A lone arginine stands out at the binding site of this target, a DUF4288 domain-containing protein from Solitalea. It sits on a strand, in a surface that also takes in neighbouring strands, loops and a helix. The binder is an antibody Fv. All structures and changes in binding described here are computed, and none has been checked by experiment.

Target: MEWFIAKLVYQIQSGEGNHQPQFDEQLRLIQAADFSAALSKAKEVGLDQQTTFLNVKKELVNWRFIDVVALDKIQSVSDKSEVYSQIVETDSATEYLDDLRIRARKVRRQLIQLEHYI

Starting design: VH: QVQLQQSGAELVRAGSSVKMSCKASGYTSTDDLMNWVKQRPGQGLEWIGYIILEADTKSYNEKFKGKTTLTVDRSSSTAYMQLRSLTSEDAAVYFCARGPINGKSSSPGLLESWGQGTTLTVSS VL: DIQMTQTTSSLSASLGDRVTISCRASQDLSYWLNWYQQKPDGTVKLLIYYIERLESGVPSRFSGSGSGTDYSLTISNLEHEDIATYFCQQNDFVKFTFGGGTKLEIK

Predicted structure:
């Protein structure tokens, strides 16, 4: 049995979808004998975790499984090990870097908040 | 097991209205979606709309918005569909079909359980 | 709206045959493709959901496959009880459409 990491994507729609499109990208650990079995298992998890419920406004909220968009074998679990990697090409390096800086600042803000809370 | 029992066959004059029922029995989720489906003789299936039994929230296929009204009586676990201004195009078999919210049927429009159908005949 | 096309409206086969019923969508579907069976007496039941998952109680001789715009229902070892009309269906978030159906008869 081997370990894999899978990226599952869901689309989230509330009511009639009159809102900005929302997506949830999840990373999940999958144990399977090989790549084919891991892909099958990841798809099953994706479909099984679809959720539909009513919000407080009595509108349907649906987390609709789109697909498994990445699947990699985990070679080892040790300090500093790579478990997931994605090469991204974009139309604008400046816009991409600006977004990354926003996300990086969010991580640093979490640290500051935890230090104040303790 | 959930069972859906639909009301009996109807013969109704053109221009009038009809209201048919679909009663759920057995174990039922309070969050079920009750869908309605039309089938004209020798034709395929056409989705009409759904109603959420607990919340009275509705969604209609645009083609049917002016034709149909979906309602529910929660105390009897009965869903109703009213068709108005009947024409020969409305003569069909109408099915109710249930898709629960949450659990193994987590997507709207997945029709897990079906009623037996109600035949509507429209006379001139 | 997503159009679902079953170009074969009627199909005849012999007992024990392998039968494949086709369904095409007007645009790519991810997993949102289901199959229903309507018996000659008019009763309808769910056979397969999310392309290839068998509903509880459905015989294993039924299978589903496909991707993109092209989908299939396969019945191996055809039995007399399999005489029915078969419908594919896509179920997007708010609108659901069916194929025109394929009537299966035994020679």
């Amino acid at each position: 049995m081997e370990w894999f990491i899978a990226k599952l994507v869901y689309q989230i729609q509330s009511g009639e979808g009159n809102h900005q499109p929302q997506f949830d990208e999840q990373l999940r650990l999958i144990q399977a004998a090989d790549f084919s079995a891991a892909l099958s298992k990841a798809k099953e998890v994706g479909l099984d975790q679809q959720t539909t419920f009513l919000n407080v406004k009595k509108e349907l909220v649906n987390w609709r499984f789109i697909d498994v968009v990445a699947l990699d074998k985990i070679q080892s679990v040790s300090d500093k090990s790579e478990v997931y990697s994605q090469i991204v090409e974009t139309d604008s390096a400046t816009e991409y870097l600006d977004d990354l800086r926003i996300r990086a600042r969010k991580v640093r803000r979490q640290l500051i908040q935890l230090e104040h809370y303790i | 097991q959930v069972q859906l029992q639909q009301s009996g066959a109807e013969l109704v004059r053109a221009g009038s209205s009809v209201k048919m029922s679909c009663k759920a029995s057995g174990y039922t989720s309070t969050d079920d979606l009750m869908n309605w489906v039309k089938q004209r003789p020798g034709q395929g299936l056409e989705w009409i709309g759904y109603i959420i039994l607990e919340a009275d929230t509705k969604s209609y296929n645009e083609k049917f918005k002016g034709k149909t009204t979906l309602t529910v009586d929660r105390s009897s676990s009965t869903a109703y569909m009213q068709l108005r201004s009947l024409t020969s195009e409305d003569a069909a078999v109408y099915f109710c079909a249930r898709g629960p919210i949450n659990g193994k049927s987590s997507s709207p429009g997945l029709l897990e359980s079906w009623g037996q159908g109600t035949t509507l005949t429209v006379s001139s | 709206d997503i159009q679902m096309t079953q170009t074969t409206s009627s199909l005849s086969a012999s007992l024990g045959d392998r039968v494949t019923i086709s369904c095409r969508a007007s645009q790519d579907l991810s997993y949102w493709l289901n199959w229903y069976q309507q018996k000659p007496d008019g009763t309808v039941k769910l056979l397969i959901y999310y392309i290839e998952r068998l509903e509880s109680g459905v015989p294993s001789r039924f299978s589903g496959s496909g991707s993109g715009t092209d989908y299939s229902l396969t019945i191996s070892n055809l039995e007399h009880e399999d005489i029915a009309t078969y419908f594919c269906q896509q179920n997007d978030f708010v609108k659901f459409t069916f194929g025109g159906g394929t009537k299966l008869e035994i020679k």

Numbering is sequential along each chain. Binder residues are marked heavy or light, and all others are the target's. Each variant is compared with the incumbent, the best design so far.

## Variant 1

What do heavy p.Asp31Thr and light p.Arg53Ile do to binding strength?

Prediction: It decreases. Light Arg53, in CDR-L2, lies against Leu47 on the target's helix, forms a salt bridge with Asp48 and hydrogen-bonds to the Glu44 backbone. Isoleucine only grazes Leu47. Heavy position 31 loses just a faint touch on Leu54, so the arginine is the likelier cause.

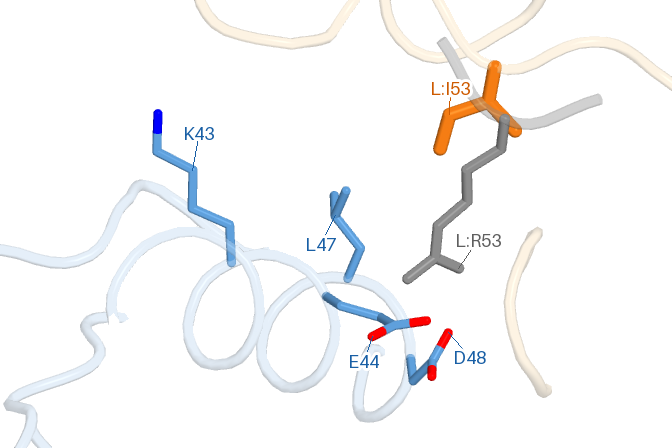
Light p.Arg53Ile near Lys43, Glu44, Leu47 and Asp48, with the old side chain gray, the new one orange and target residues blue. Dashes in these pictures mark polar contacts in a single prediction; the discussion ignores those that don't recur across predictions.

## Variant 2

Would dropping heavy p.Asn102His with light p.Arg53Ile from the panel mean missing a better binder?

Prediction: No, binding declines. Heavy Asn102, in CDR-H3, skims Thr51, Thr52 and Phe53, and light Arg53 is again removed from the helix. The variant cannot be placed reliably on the target, so contacts cannot explain the result.

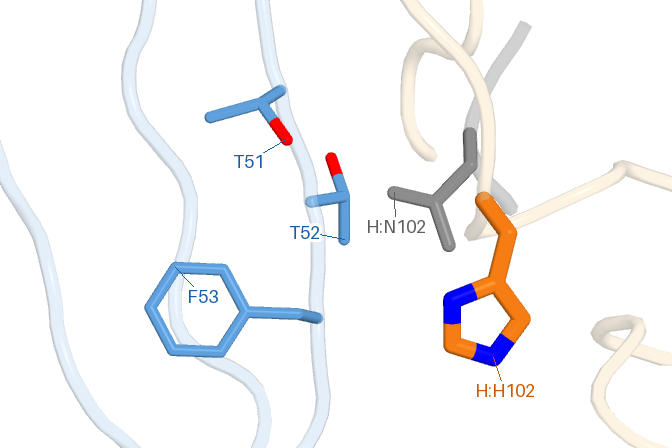
Heavy p.Asn102His with target Thr51, Thr52 and Phe53.

## Variant 3

Is it true that heavy p.Asn102Gly with light p.Val94Tyr leaves binding unaffected?

Prediction: No, binding rises. Light Val94, in CDR-L3, hardly reaches Gly15, whereas tyrosine rests against Thr52, Leu60 and Asn62 and hydrogen-bonds to Thr52. Heavy Gly102, like the asparagine, makes only slight contact. A long ring with a polar tip plausibly suits these strands, though neither swap is tested alone. Both enter the incumbent.

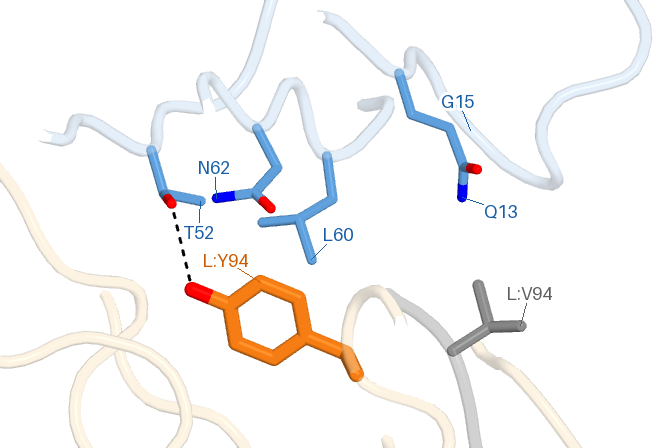
Light p.Val94Tyr with target Gln13, Gly15, Thr52, Leu60 and Asn62.

## Variant 4

How does heavy p.Pro108Ser affect binding strength?

Prediction: It is about the same. In CDR-H3, serine turns proline's glancing contact with Thr52 into a hydrogen bond, while heavy Ile101 loses Leu54. The two effects may cancel.

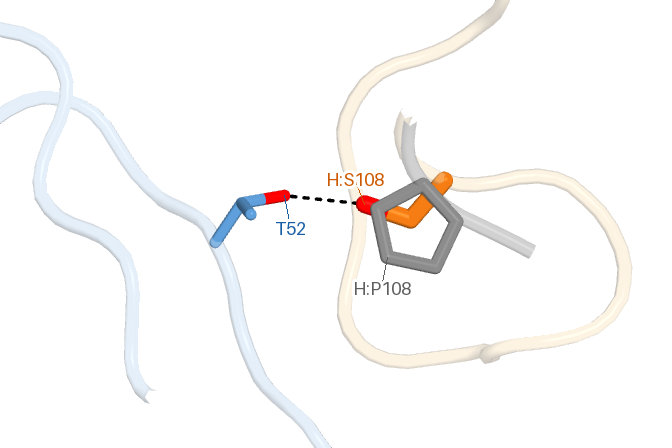
Heavy p.Pro108Ser with target Thr52.

## Variant 5

If I drop light p.Phe93Tyr, do I miss a better binder?

Prediction: No, it binds about as well. Light Phe93, in CDR-L3, spreads over Gln11, Gln13, Asn62 and Arg64, while tyrosine finds no lasting contact. New hydrogen bonds from CDR-H3 to the backbones of Leu47 and Thr52 may compensate.

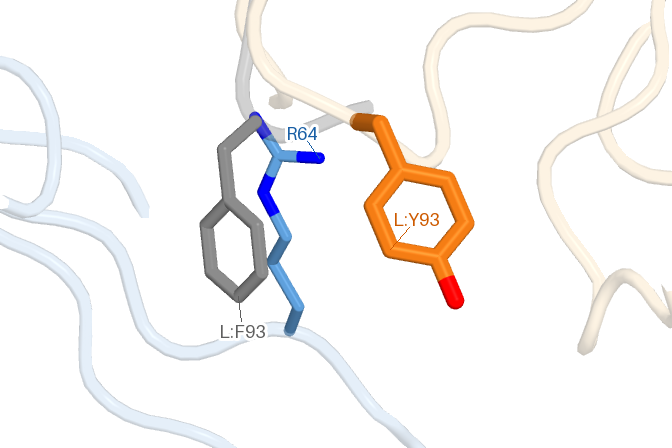
Light p.Phe93Tyr near target Arg64, with the old binder laid onto the new pose.

## Variant 6

Is binding unchanged by heavy p.Lys104His with light p.Ser30Val?

Prediction: Yes, essentially. In CDR-H3, lysine only brushes the stretch from Asp48 to Thr51, whereas histidine meets Gln49 and hydrogen-bonds to the Asp48 backbone. In CDR-L1, valine trades serine's hydrogen bond to the Ile66 backbone for nonpolar contact with that residue. The exchanges appear to balance.

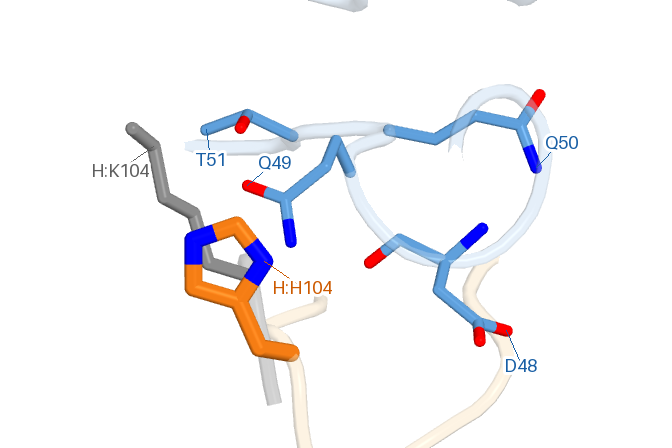
Heavy p.Lys104His with target Asp48, Gln49, Gln50 and Thr51.

## Variant 7

What is the impact of light p.Ser30Phe?

Prediction: Binding strengthens. Phenylalanine also gives up the backbone hydrogen bond to lean on Ile66. Its ring probably covers this hydrophobic strand residue more fully than valine does. The swap joins the incumbent.

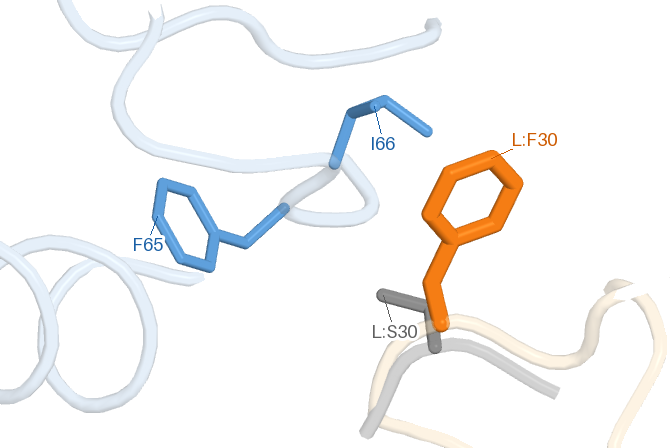
Light p.Ser30Phe with target Phe65 and Ile66.

## Variant 8

I'm tempted to drop heavy p.Gly103Asp with light p.Arg53Tyr. Would I lose a better binder?

Prediction: No, binding is similar. Tyrosine loses the Asp48 salt bridge but stays against Leu47, and light Glu52 gains a salt bridge with Lys43. Heavy Asp103 just reaches Thr52, where glycine had no stable contact. Light arginine 53 thus seems replaceable when other helix contacts make up for it.

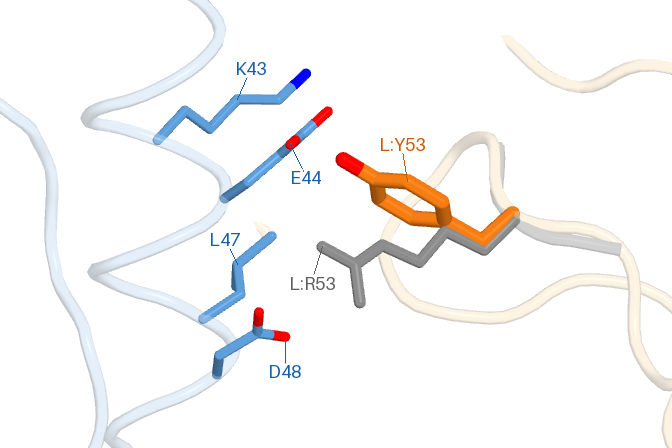
Light p.Arg53Tyr with target Lys43, Glu44, Leu47 and Asp48.

## Variant 9

Do light p.Arg53Leu and light p.Tyr94Ile leave binding as it is?

Prediction: No, it drops sharply. Leucine holds neither Leu47 nor Asp48. Isoleucine touches Glu16 instead of tyrosine's partners Thr52, Leu60 and Asn62, and light Lys95 loses its salt bridge with Glu16. Weakening helix and strand contacts together may explain the size of the fall.

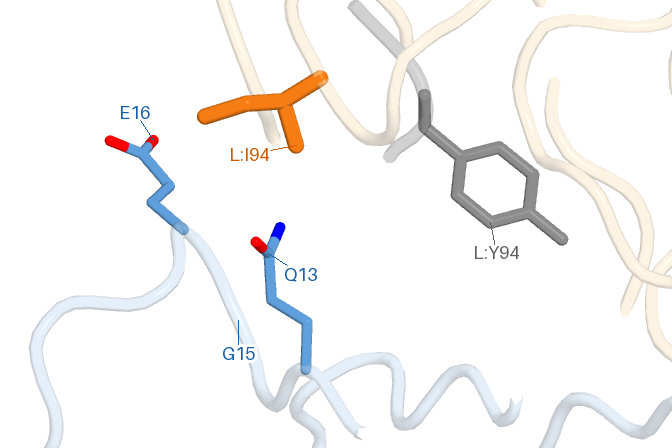
Light p.Tyr94Ile near target Gln13, Gly15 and Glu16, with the old binder laid onto the new pose.

## Variant 10

What happens to binding with heavy p.Ile52Val and light p.Trp32Gln?

Prediction: It increases. In CDR-L1, tryptophan lies against Gln50 and Arg64. Glutamine keeps the Arg64 contact and hydrogen-bonds to Gln50, and an amide may suit these polar neighbours better. In CDR-H2, valine loosens isoleucine's contact with Leu54 and Leu60, while heavy Pro108 gains Thr51. The credit cannot be divided, and both swaps enter the incumbent.

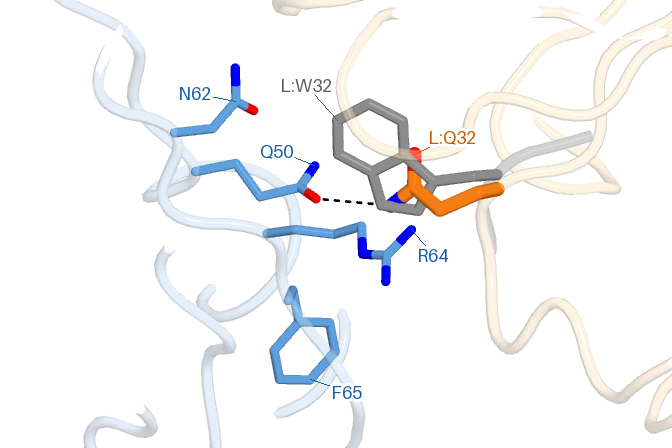
Light p.Trp32Gln with target Gln50, Asn62, Arg64 and Phe65.

## Variant 11

Would discarding heavy p.Tyr50Phe with heavy p.Gly102Ala cost me a better binder?

Prediction: No, it binds about the same. Either ring at heavy position 50, in CDR-H2, contacts Leu60, suggesting that the hydroxyl matters little. Alanine, like glycine, only skims Thr52.

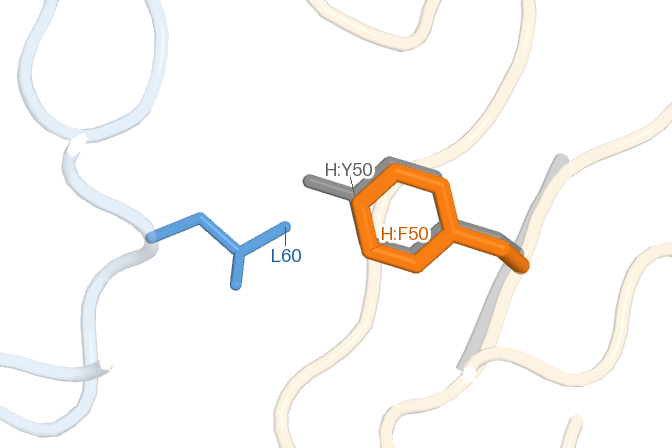
Heavy p.Tyr50Phe with target Leu60.

## Variant 12

Is it true that light p.Gln32Asn makes no difference?

Prediction: No, binding falls. Asparagine still touches Arg64 but loses the hydrogen bond to Gln50. Being one carbon shorter, it probably cannot reach that loop residue.

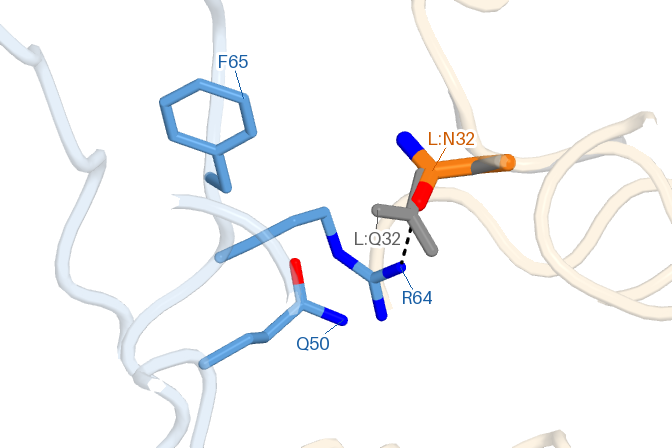
Light p.Gln32Asn with target Gln50, Arg64 and Phe65.

## Variant 13

What effect does heavy p.Lys58Leu have on binding strength?

Prediction: Essentially none. Lysine and leucine at this CDR-H2 position both make only fleeting contact with Glu16, so the charge probably contributes little.

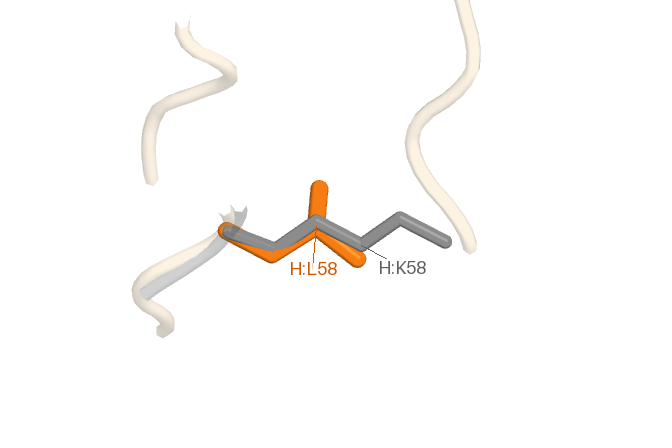
Heavy p.Lys58Leu, with no target residue close enough to draw.

## Variant 14

Would I miss a better binder by skipping heavy p.Ser59Pro with heavy p.Ile101Met?

Prediction: No, binding weakens. Methionine keeps isoleucine's contacts with Thr52, Leu54 and Leu60. Proline, in CDR-H2, cannot make serine's hydrogen bond to Glu16, and light Tyr94 lets go of Thr52. These losses may outweigh new polar contacts elsewhere.

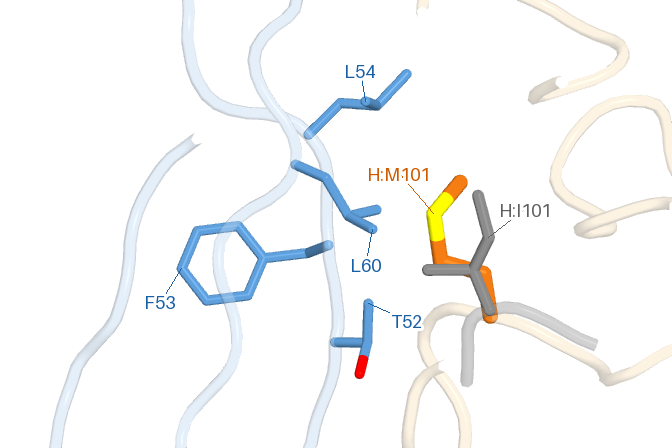
Heavy p.Ile101Met with target Thr52, Phe53, Leu54 and Leu60.

## Variant 15

Does binding stay level with heavy p.Leu33Phe and light p.Tyr31Phe?

Prediction: No, it drops. Light Phe31 keeps tyrosine's contacts with Leu47, Phe65, Ile66 and Asp67 and adds Lys43, but has no hydroxyl to bond with Asp67. In CDR-H1, heavy Phe33 adds Thr52 to leucine's Leu60 contact, while heavy Ile101 loses Leu60. The missing hydroxyl, crowding near Leu60 or both could be responsible.

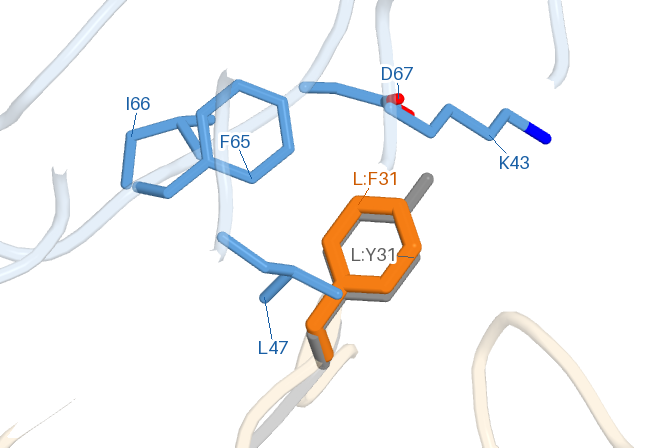
Light p.Tyr31Phe with target Lys43, Leu47, Phe65, Ile66 and Asp67.

## Variant 16

How do heavy p.Ala55Thr and light p.Phe93Leu change binding strength?

Prediction: They lower it. Threonine, in CDR-H2, touches target Lys58 as alanine does. Leucine keeps Gln13 and Asn62 but loses Gln11 and Arg64. Reduced coverage may contribute, although tyrosine at light position 93 loses more without a penalty, so the cause remains uncertain.

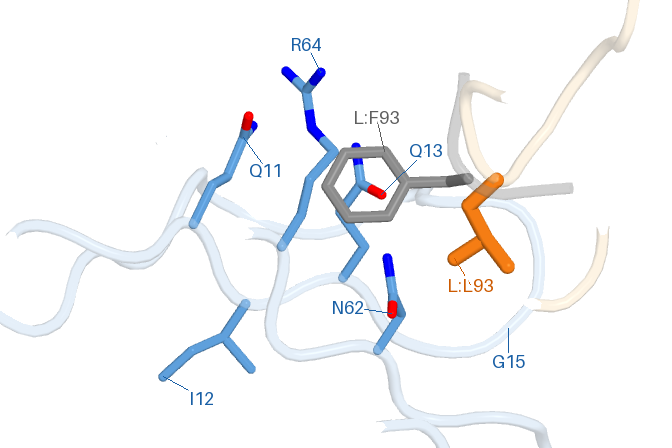
Light p.Phe93Leu with target Gln11, Ile12, Gln13, Gly15, Asn62 and Arg64.

## Variant 17

If light p.Asn91Leu leaves the panel, does a better binder go with it?

Prediction: No, binding is much the same. This CDR-L3 position loses its backbone hydrogen bond to Arg64, and light Tyr94 loses its bond to Thr52. New CDR-H3 hydrogen bonds to the backbones of Leu47, Asp48 and Thr52 may offset both.

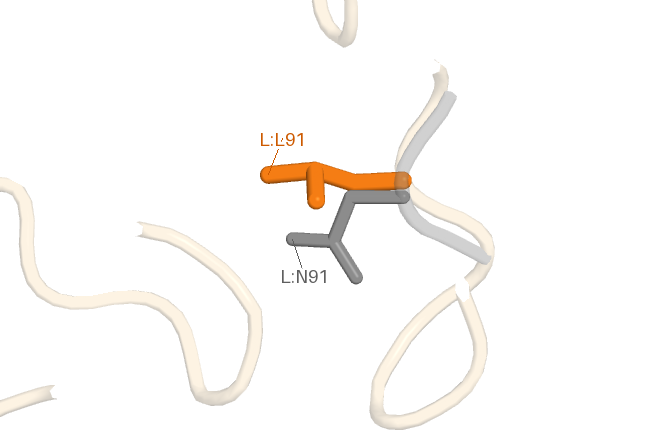
Light p.Asn91Leu, with no target residue close enough to draw.

## What the target wants

Variant 10 is the best design overall, with a confidently modelled interface and far better predicted binding than the start. It carries heavy p.Ile52Val and p.Asn102Gly, and light p.Ser30Phe, p.Trp32Gln and p.Val94Tyr.

Final design: VH: QVQLQQSGAELVRAGSSVKMSCKASGYTSTDDLMNWVKQRPGQGLEWIGYIVLEADTKSYNEKFKGKTTLTVDRSSSTAYMQLRSLTSEDAAVYFCARGPIGGKSSSPGLLESWGQGTTLTVSS VL: DIQMTQTTSSLSASLGDRVTISCRASQDLFYQLNWYQQKPDGTVKLLIYYIERLESGVPSRFSGSGSGTDYSLTISNLEHEDIATYFCQQNDFYKFTFGGGTKLEIK

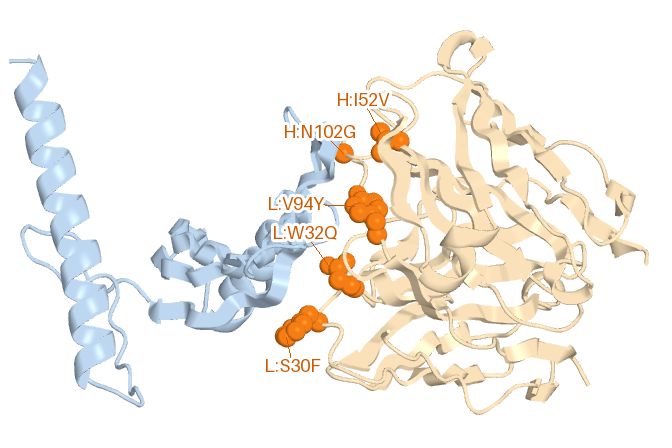
The final complex, with the target pale blue, the binder pale orange and side chains that differ from the start as orange spheres.

Along the strands, the predictions favor aromatic light-chain residues: Phe30 against Ile66, Tyr31 with its hydroxyl toward Asp67, Phe93 across Gln11, Gln13, Asn62 and Arg64, and Tyr94 spanning Thr52, Leu60 and Asn62. They also favor an amide at light position 32 long enough to reach Gln50. Light position 53 should cover Leu47, as arginine does while pairing with Asp48. Heavy Leu33, Tyr50 and Ile101 give Leu60 nonpolar surroundings.

Swaps to avoid are asparagine at light position 32 and, on evidence from paired swaps only, aliphatic residues at light positions 53, 93 and 94, loss of the light Tyr31 hydroxyl, and proline at heavy position 59. Extra CDR-H3 hydrogen bonds that come at the expense of other contacts bring no predicted gain.